The site on Glr2111, a protein from Cyanophyceae, poses a mixed chemical problem. Its strands display small serine and cysteine side chains, with acidic groups and loop arginines nearby, so a binder must cover a low-relief surface while accommodating charges of both signs.

Target sequence: MKISLDQVAPVPVTHDPRLNKRVLVKDADARSNLKMLNHARMEPGESFRAHSHASMEEVFYFLEGQGEFCLGDQYLTVSAGDCVLVSAGTAQSCCNTGTRPLVFLAFGVAL

Starting minibinder, 94 residues: MTLKELEEALKKAKTKEDYMKALRDGLKLLKEEIKNAKGLADVEYIKGIELVIFRILNMIVAKGFADEEYNKLYELWEEYKEEFKKVEKEIKAQ

Predicted complex (target, then binder):
């Protein structure tokens, strides 16, 4: 299975519908505990609301831009090439602190 | 209150009420600074306030303190961010 980013329409983020994402891999596409692989883009000053997933781990991999990622009670600077693992139950949020789009992949595995 | 005082309030916060007070105070500061913004230095100061409020909002969720007041204040923060975008655009067009 191959899917190209430009073939995928954006959809609202469930816990922050002011933001959009592109779902590249869905739960139904996988036979494992893989929940999704999303591509997301946040404009300068945009952020996603703090939330947690009780039964999913999430990995963020940053492609472009600069932001601040809140991982539990830590604030982490993130930019291209950075990877953040969010354990199940840990609060997560991110804001674009730069002047360019913050672009990242989000990959989730159900527990 | 100043941005530095807001940062210190977050650093010292321990209880739910400490965080909720910091959030209310931060939002009041944000509104006043947006209202009075005149130049690029004010824009940068307001961005600093927004970042500290973002951190407070996240800490409230991370500590399990989020409640109905938090939800109302979150919506207010989103409204102030939209107001600031308009003000920033006007200042940068000068």

The binder's helix 3 lies against the strands, while helix 4 reaches the arginines. All structures and binding effects here, however plausible, are computed rather than measured. Each mutant makes substitutions in the incumbent, the best binder so far, and these carry forward only if it comes out ahead.

## Mutant 1

What does changing leucine 51 to serine do?

Result: The mutant comes out far behind in the prediction. On helix 3, Leu51 rests against target Glu68, which serine hardly reaches. The short, polar side chain probably leaves this strand poorly covered.

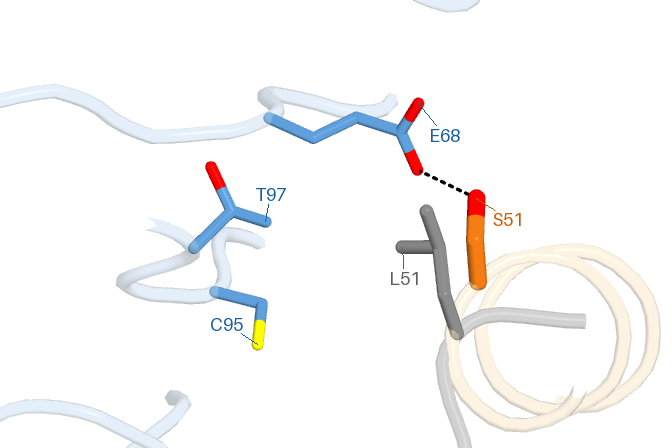
Leucine 51 to serine, with the old side chain gray, the new one orange, and target Glu68, Cys95 and Thr97 blue. These views use one predicted model apiece and draw its polar contacts as dashes; the description keeps to bonds found in a majority of the models.

## Mutant 2

How does phenylalanine 54 to tryptophan fare with asparagine 58 to aspartate?

Result: The predicted effect is strongly negative. In the incumbent, Phe54 covers target Ser47, Cys70, Ser93, Cys94 and Cys95, and binder Asn58 hydrogen-bonds to that same Ser93. The mutant cannot be placed reliably, so excess bulk and an unwelcome charge are only possible explanations.

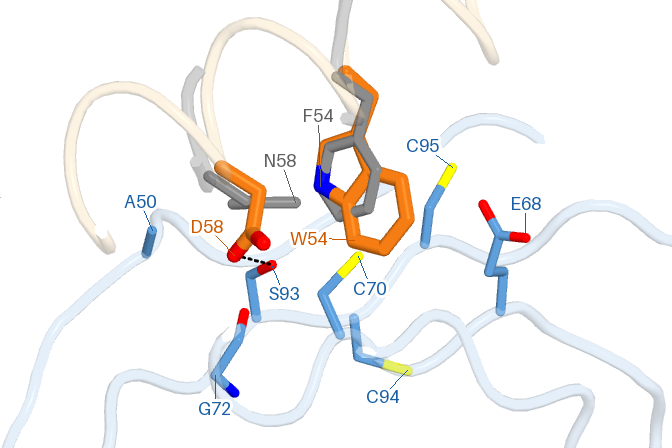
Phenylalanine 54 to tryptophan and asparagine 58 to aspartate, near target Cys70 and Ser93.

## Mutant 3

What follows from leucine 10 to methionine plus phenylalanine 54 to histidine?

Result: Predicted binding is essentially unchanged. His54 loses target Ser47 and Cys70 but stays against Ser93 through Cys95, adding a hydrogen bond to Ser93. On helix 1, Met10 contacts target Tyr75, which leucine only grazes. These gains may offset the smaller ring.

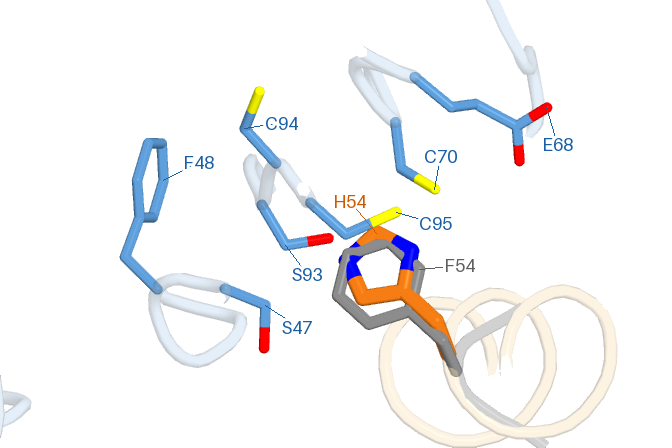
Phenylalanine 54 to histidine, beside target Ser93, Cys94 and Cys95.

## Mutant 4

What happens with asparagine 58 to isoleucine and lysine 85 to arginine?

Result: This is a much poorer predicted binder. Ile58 adds contact with target Ala91 and Gln92, but its side chain cannot hydrogen-bond to Ser93. Binder residue 85 stays peripheral, so the lost bond is the likelier cause, though neither substitution is isolated.

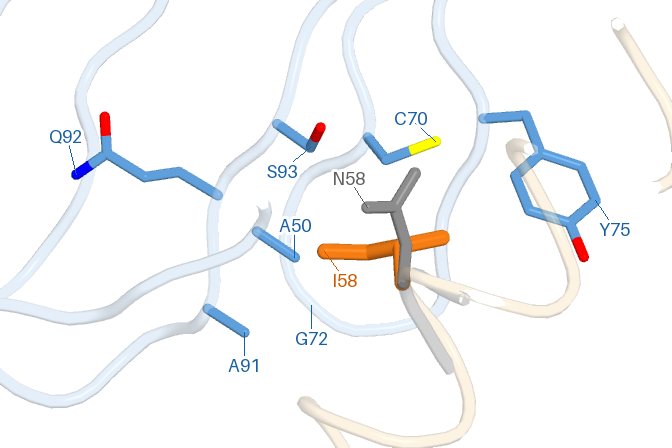
Asparagine 58 to isoleucine, with target Ala91, Gln92 and Ser93.

## Mutant 5

How does phenylalanine 54 to methionine compare?

Result: It is expected to reduce affinity. Met54 retains target Cys94 and Cys95 but loses Ser47, Cys70 and Ser93. Despite new contacts from binder Asn58 and Val61, a flexible chain seems to cover this patch less well than a flat ring.

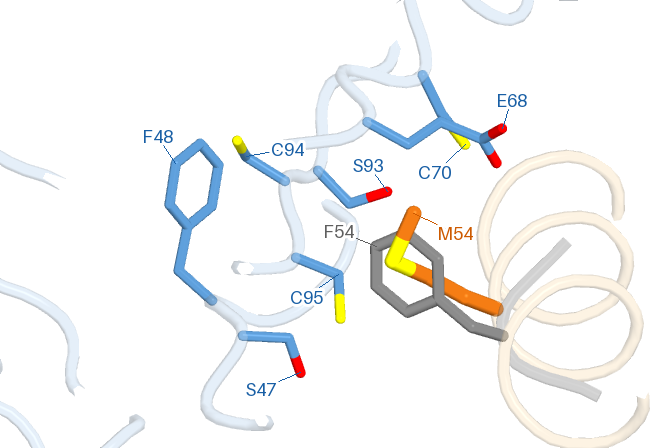
Phenylalanine 54 to methionine, near target Cys94 and Cys95.

## Mutant 6

What about phenylalanine 54 to valine?

Result: The mutant comes out behind in the prediction. Valine only brushes target Ser47 and Ser93, apparently too short to span the patch. The salt bridge to target Arg18 also shifts from binder Glu75 to Glu78.

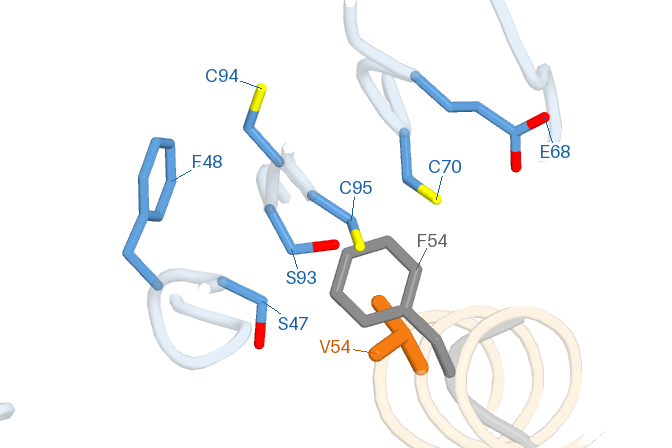
Phenylalanine 54 to valine, with target Ser47 and Ser93.

## Mutant 7

What is the effect of arginine 55 to isoleucine?

Result: Affinity is expected to be sharply reduced. On helix 3, Arg55 forms a salt bridge with target Glu68 and lies against target Tyr75. Isoleucine lacks both the charge and the reach, a plausible cause, although no dependable arrangement emerges to check.

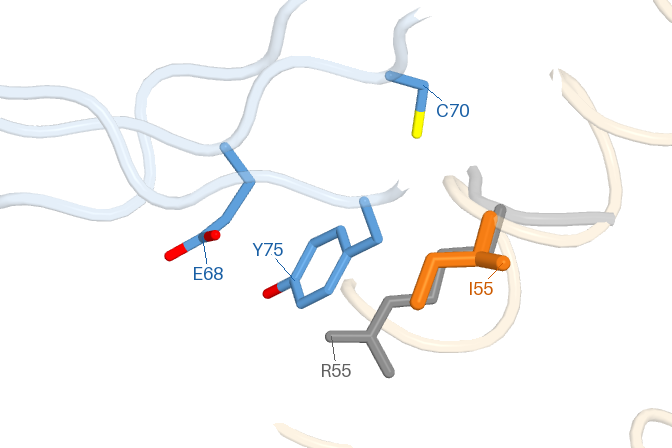
Arginine 55 to isoleucine, near target Glu68 and Tyr75.

## Mutant 8

And arginine 55 to valine?

Result: This too is a far poorer predicted binder, with an uncertain placement. Valine likewise cannot pair with target Glu68, reinforcing the inference that a branched hydrocarbon cannot replace the long, positive side chain.

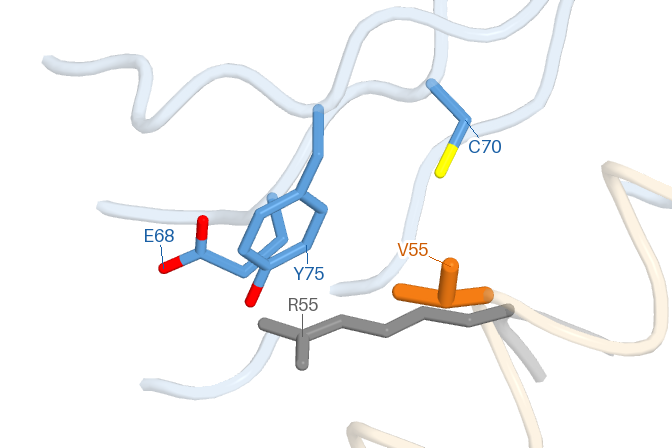
Arginine 55 to valine, with target Glu68, Cys70 and Tyr75.

## Mutant 9

How does lysine 85 to glutamine fare?

Result: It comes out about level in the prediction. On helix 4, Lys85 skims target Glu46, while glutamine skims target Pro44. Charge seems to matter little at this edge.

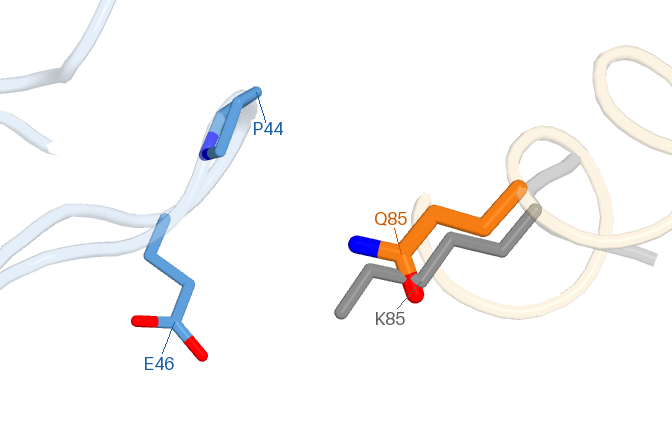
Lysine 85 to glutamine, near target Pro44 and Glu46.

## Mutant 10

What comes of valine 61 to leucine with lysine 85 to threonine?

Result: The predicted effect is negative. Leu61 keeps target Ala50 and adds His51 and Ala91, while binder Thr85 makes no lasting contact. Binder Tyr74 and Glu78 also gain polar interactions, so the contacts do not explain the decline.

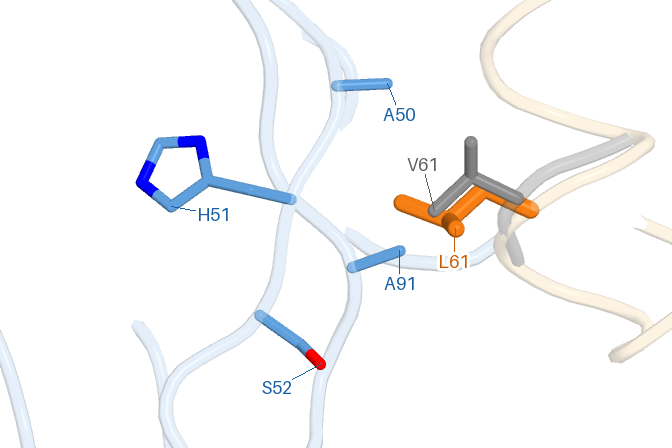
Valine 61 to leucine, beside target Ala50, His51 and Ala91.

## Mutant 11

What does tyrosine 70 to phenylalanine do?

Result: It yields a poorer predicted binder. Either ring on helix 4 makes only glancing contact with target Arg49, leaving the cost of removing the hydroxyl unexplained.

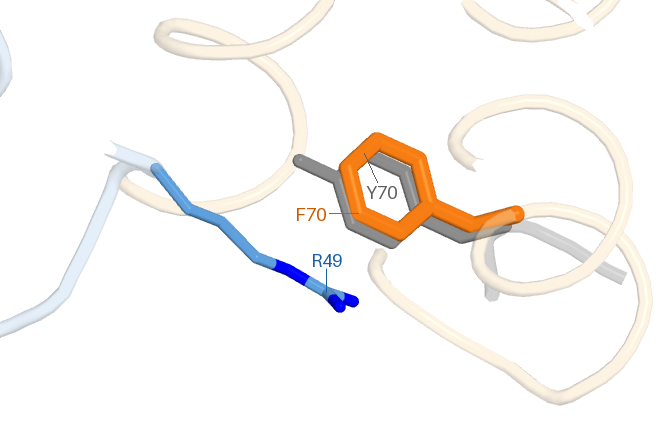
Tyrosine 70 to phenylalanine, near target Arg49.

## Mutant 12

Where does tyrosine 74 to tryptophan leave the design?

Result: It falls behind in the prediction. Both rings lie against target Arg49. The larger indole may fit less comfortably, but the contacts show no clear cause.

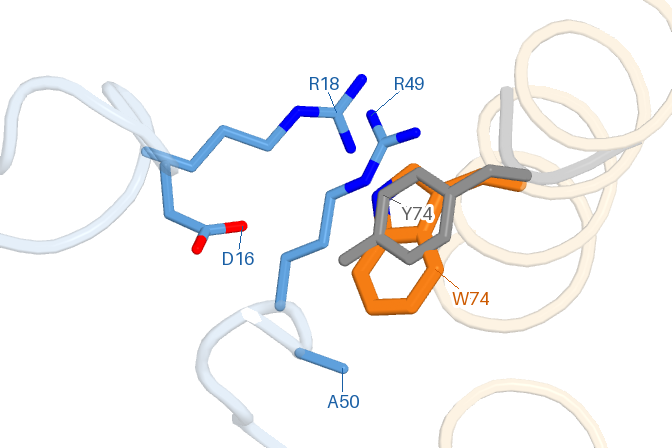
Tyrosine 74 to tryptophan, with target Arg18 and Arg49.

## Mutant 13

What if leucine 51 to aspartate accompanies phenylalanine 54 to leucine?

Result: The pair is expected to reduce affinity greatly, and no trustworthy binding geometry emerges. Asp51 may repel target Glu68, while Leu54 gives up the ring that covers the strands. Their shares cannot be separated.

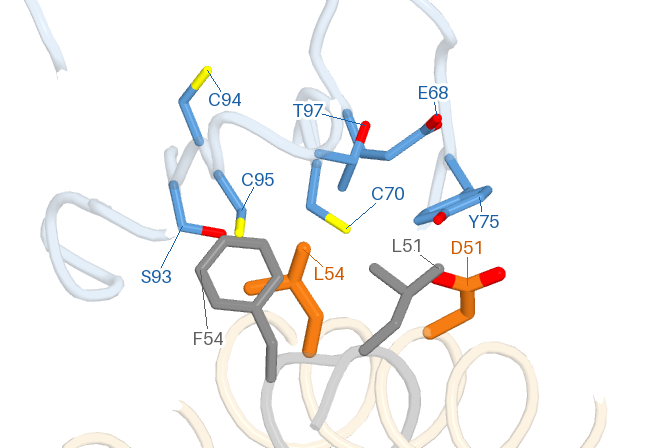
Leucine 51 to aspartate and phenylalanine 54 to leucine, near target Glu68 and Cys95.

## Mutant 14

What happens with glutamate 50 to serine?

Result: The predicted effect is positive, and Ser50 enters the incumbent. Neither side chain on helix 3 holds a contact with the target, so the cause is unclear. Removing negative charge might ease longer-range repulsion from the target's acidic groups.

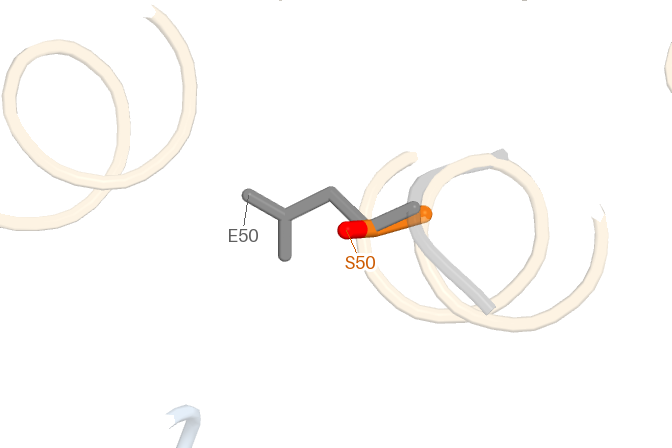
Glutamate 50 to serine, with no target residue close enough to draw.

## Mutant 15

How does asparagine 58 to histidine fare with asparagine 71 to aspartate?

Result: The mutant comes out far ahead in the prediction, and both substitutions join Ser50 in the incumbent. His58 preserves hydrogen bonds to target Ser93 and the Gly72 backbone, stays against Cys70, and trades Ala50 for Ala91 and Gln92. On helix 4, Asp71 turns a hydrogen bond with target Arg49 into a salt bridge. Binder Ala62 loses contact with target Gly72. The polar ring, the charge pairing or both could account for the gain.

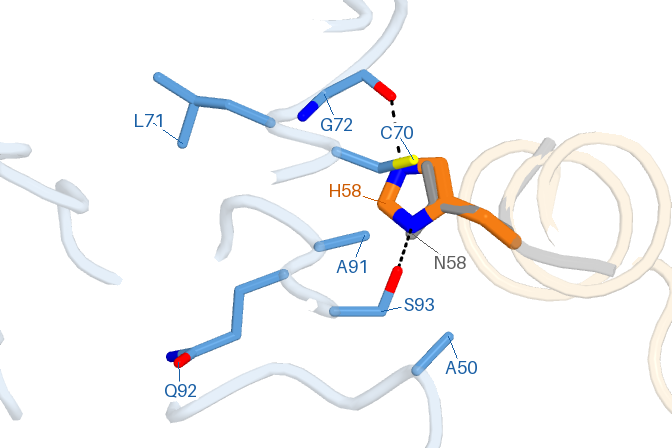
Asparagine 58 to histidine, among target Gly72, Ala91, Gln92 and Ser93.

## Mutant 16

What follows from aspartate 71 to glutamate plus glutamate 78 to aspartate?

Result: The predicted effect is roughly neutral. Glu71 maintains the salt bridge to target Arg49, and Asp78 replaces binder Glu75 in pairing with target Arg18. Each arginine still has an acidic partner, which may explain the tie.

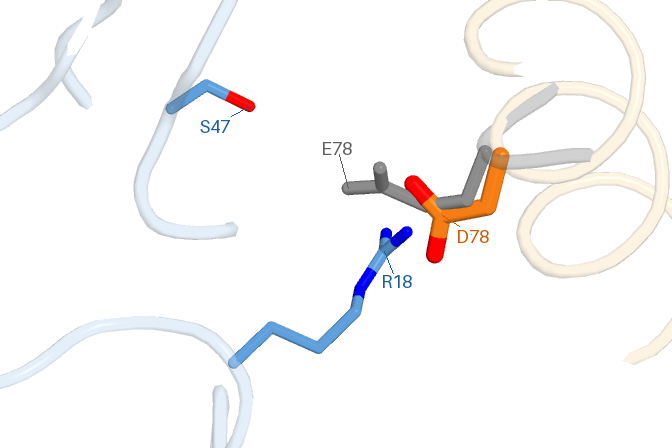
Glutamate 78 to aspartate, near target Arg18 and Ser47.

## Mutant 17

What do leucine 51 to tyrosine and tyrosine 74 to glycine do together?

Result: They make a much poorer predicted binder. Tyr51 leaves target Glu68 for Cys95 and Thr97. Binder Gly74 scarcely reaches target Arg49, whose salt bridge passes from binder Asp71 to Glu75. Glycine may also loosen helix 4, but either substitution could be responsible.

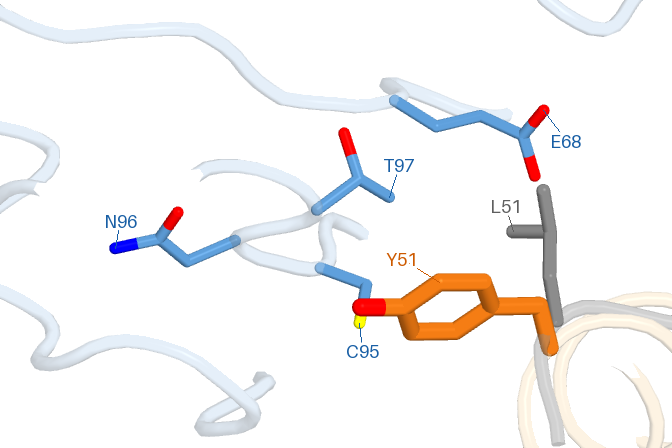
Leucine 51 to tyrosine, with target Glu68, Cys95 and Thr97.

## Mutant 18

How does aspartate 71 to glutamine compare?

Result: Expected affinity stays about the same. Gln71 hydrogen-bonds to target Arg49, and binder Glu75 takes over the salt bridge. This hints that His58 drives the earlier gain, although the compensation prevents a firm conclusion.

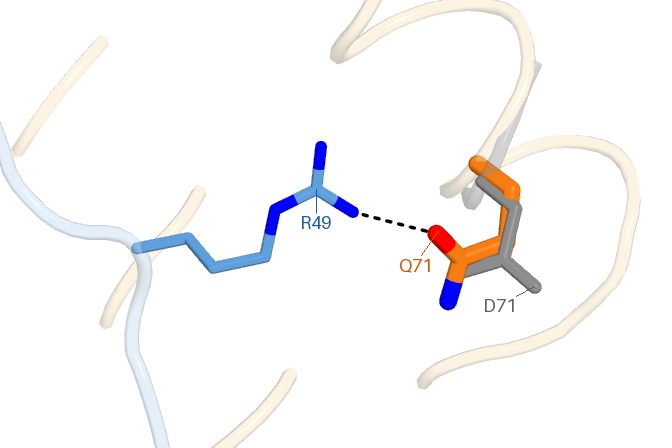
Aspartate 71 to glutamine, beside target Arg49.

## Mutant 19

What is the effect of phenylalanine 54 to threonine?

Result: The mutant comes out behind in the prediction. Of the ring's broad footprint, only a faint touch on target Cys95 remains, and binder Lys81 loses its hydrogen bond to the backbone of target Gly45. Like valine, threonine seems too small.

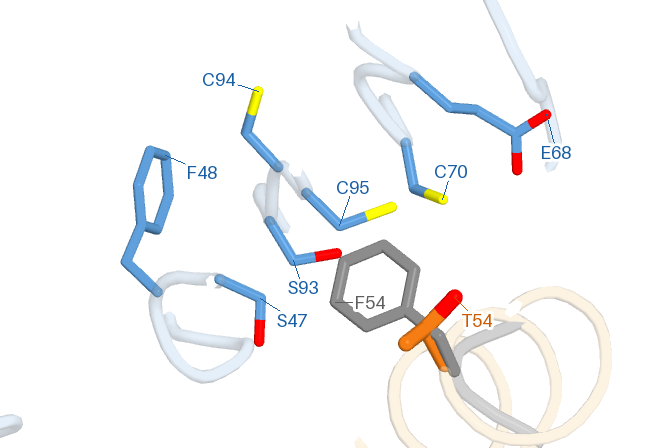
Phenylalanine 54 to threonine, near target Ser93 and Cys95.

## The final design

The best design, a far better predicted binder than the start, combines glutamate 50 to serine, asparagine 58 to histidine and asparagine 71 to aspartate. Its interface is modelled with confidence.

Final sequence: MTLKELEEALKKAKTKEDYMKALRDGLKLLKEEIKNAKGLADVEYIKGISLVIFRILHMIVAKGFADEEYDKLYELWEEYKEEFKKVEKEIKAQ

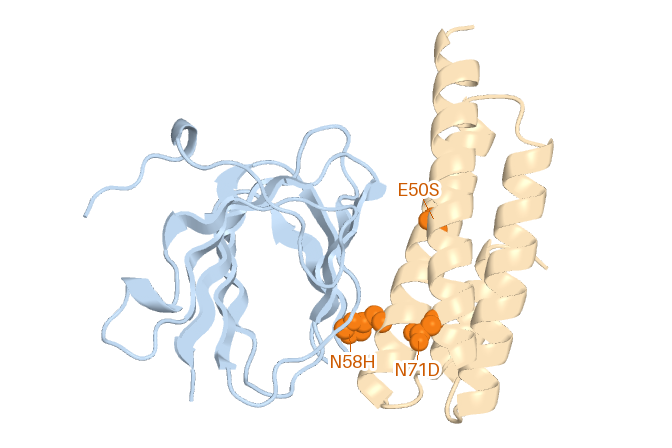
The final complex, with the target pale blue, the binder pale orange and the changed side chains as orange spheres.

On binder helix 3, the predictions favor leucine at 51 and a long, positive side chain at 55, both meeting target Glu68. They favor a flat ring of moderate size at 54 over the target's serines and cysteines, and a hydrogen-bonding residue at 58, with histidine in the best combination. Away from the contact surface, serine is preferred to glutamate at 50.

On helix 4, they favor tyrosines at 70 and 74 and acidic partners for target Arg18 and Arg49, with latitude in which positions supply them. They disfavor short or flexible replacements for Phe54, branched hydrocarbons at 55, a small polar residue at 51 and, less certainly, added packing at 58 at the expense of its hydrogen bonding.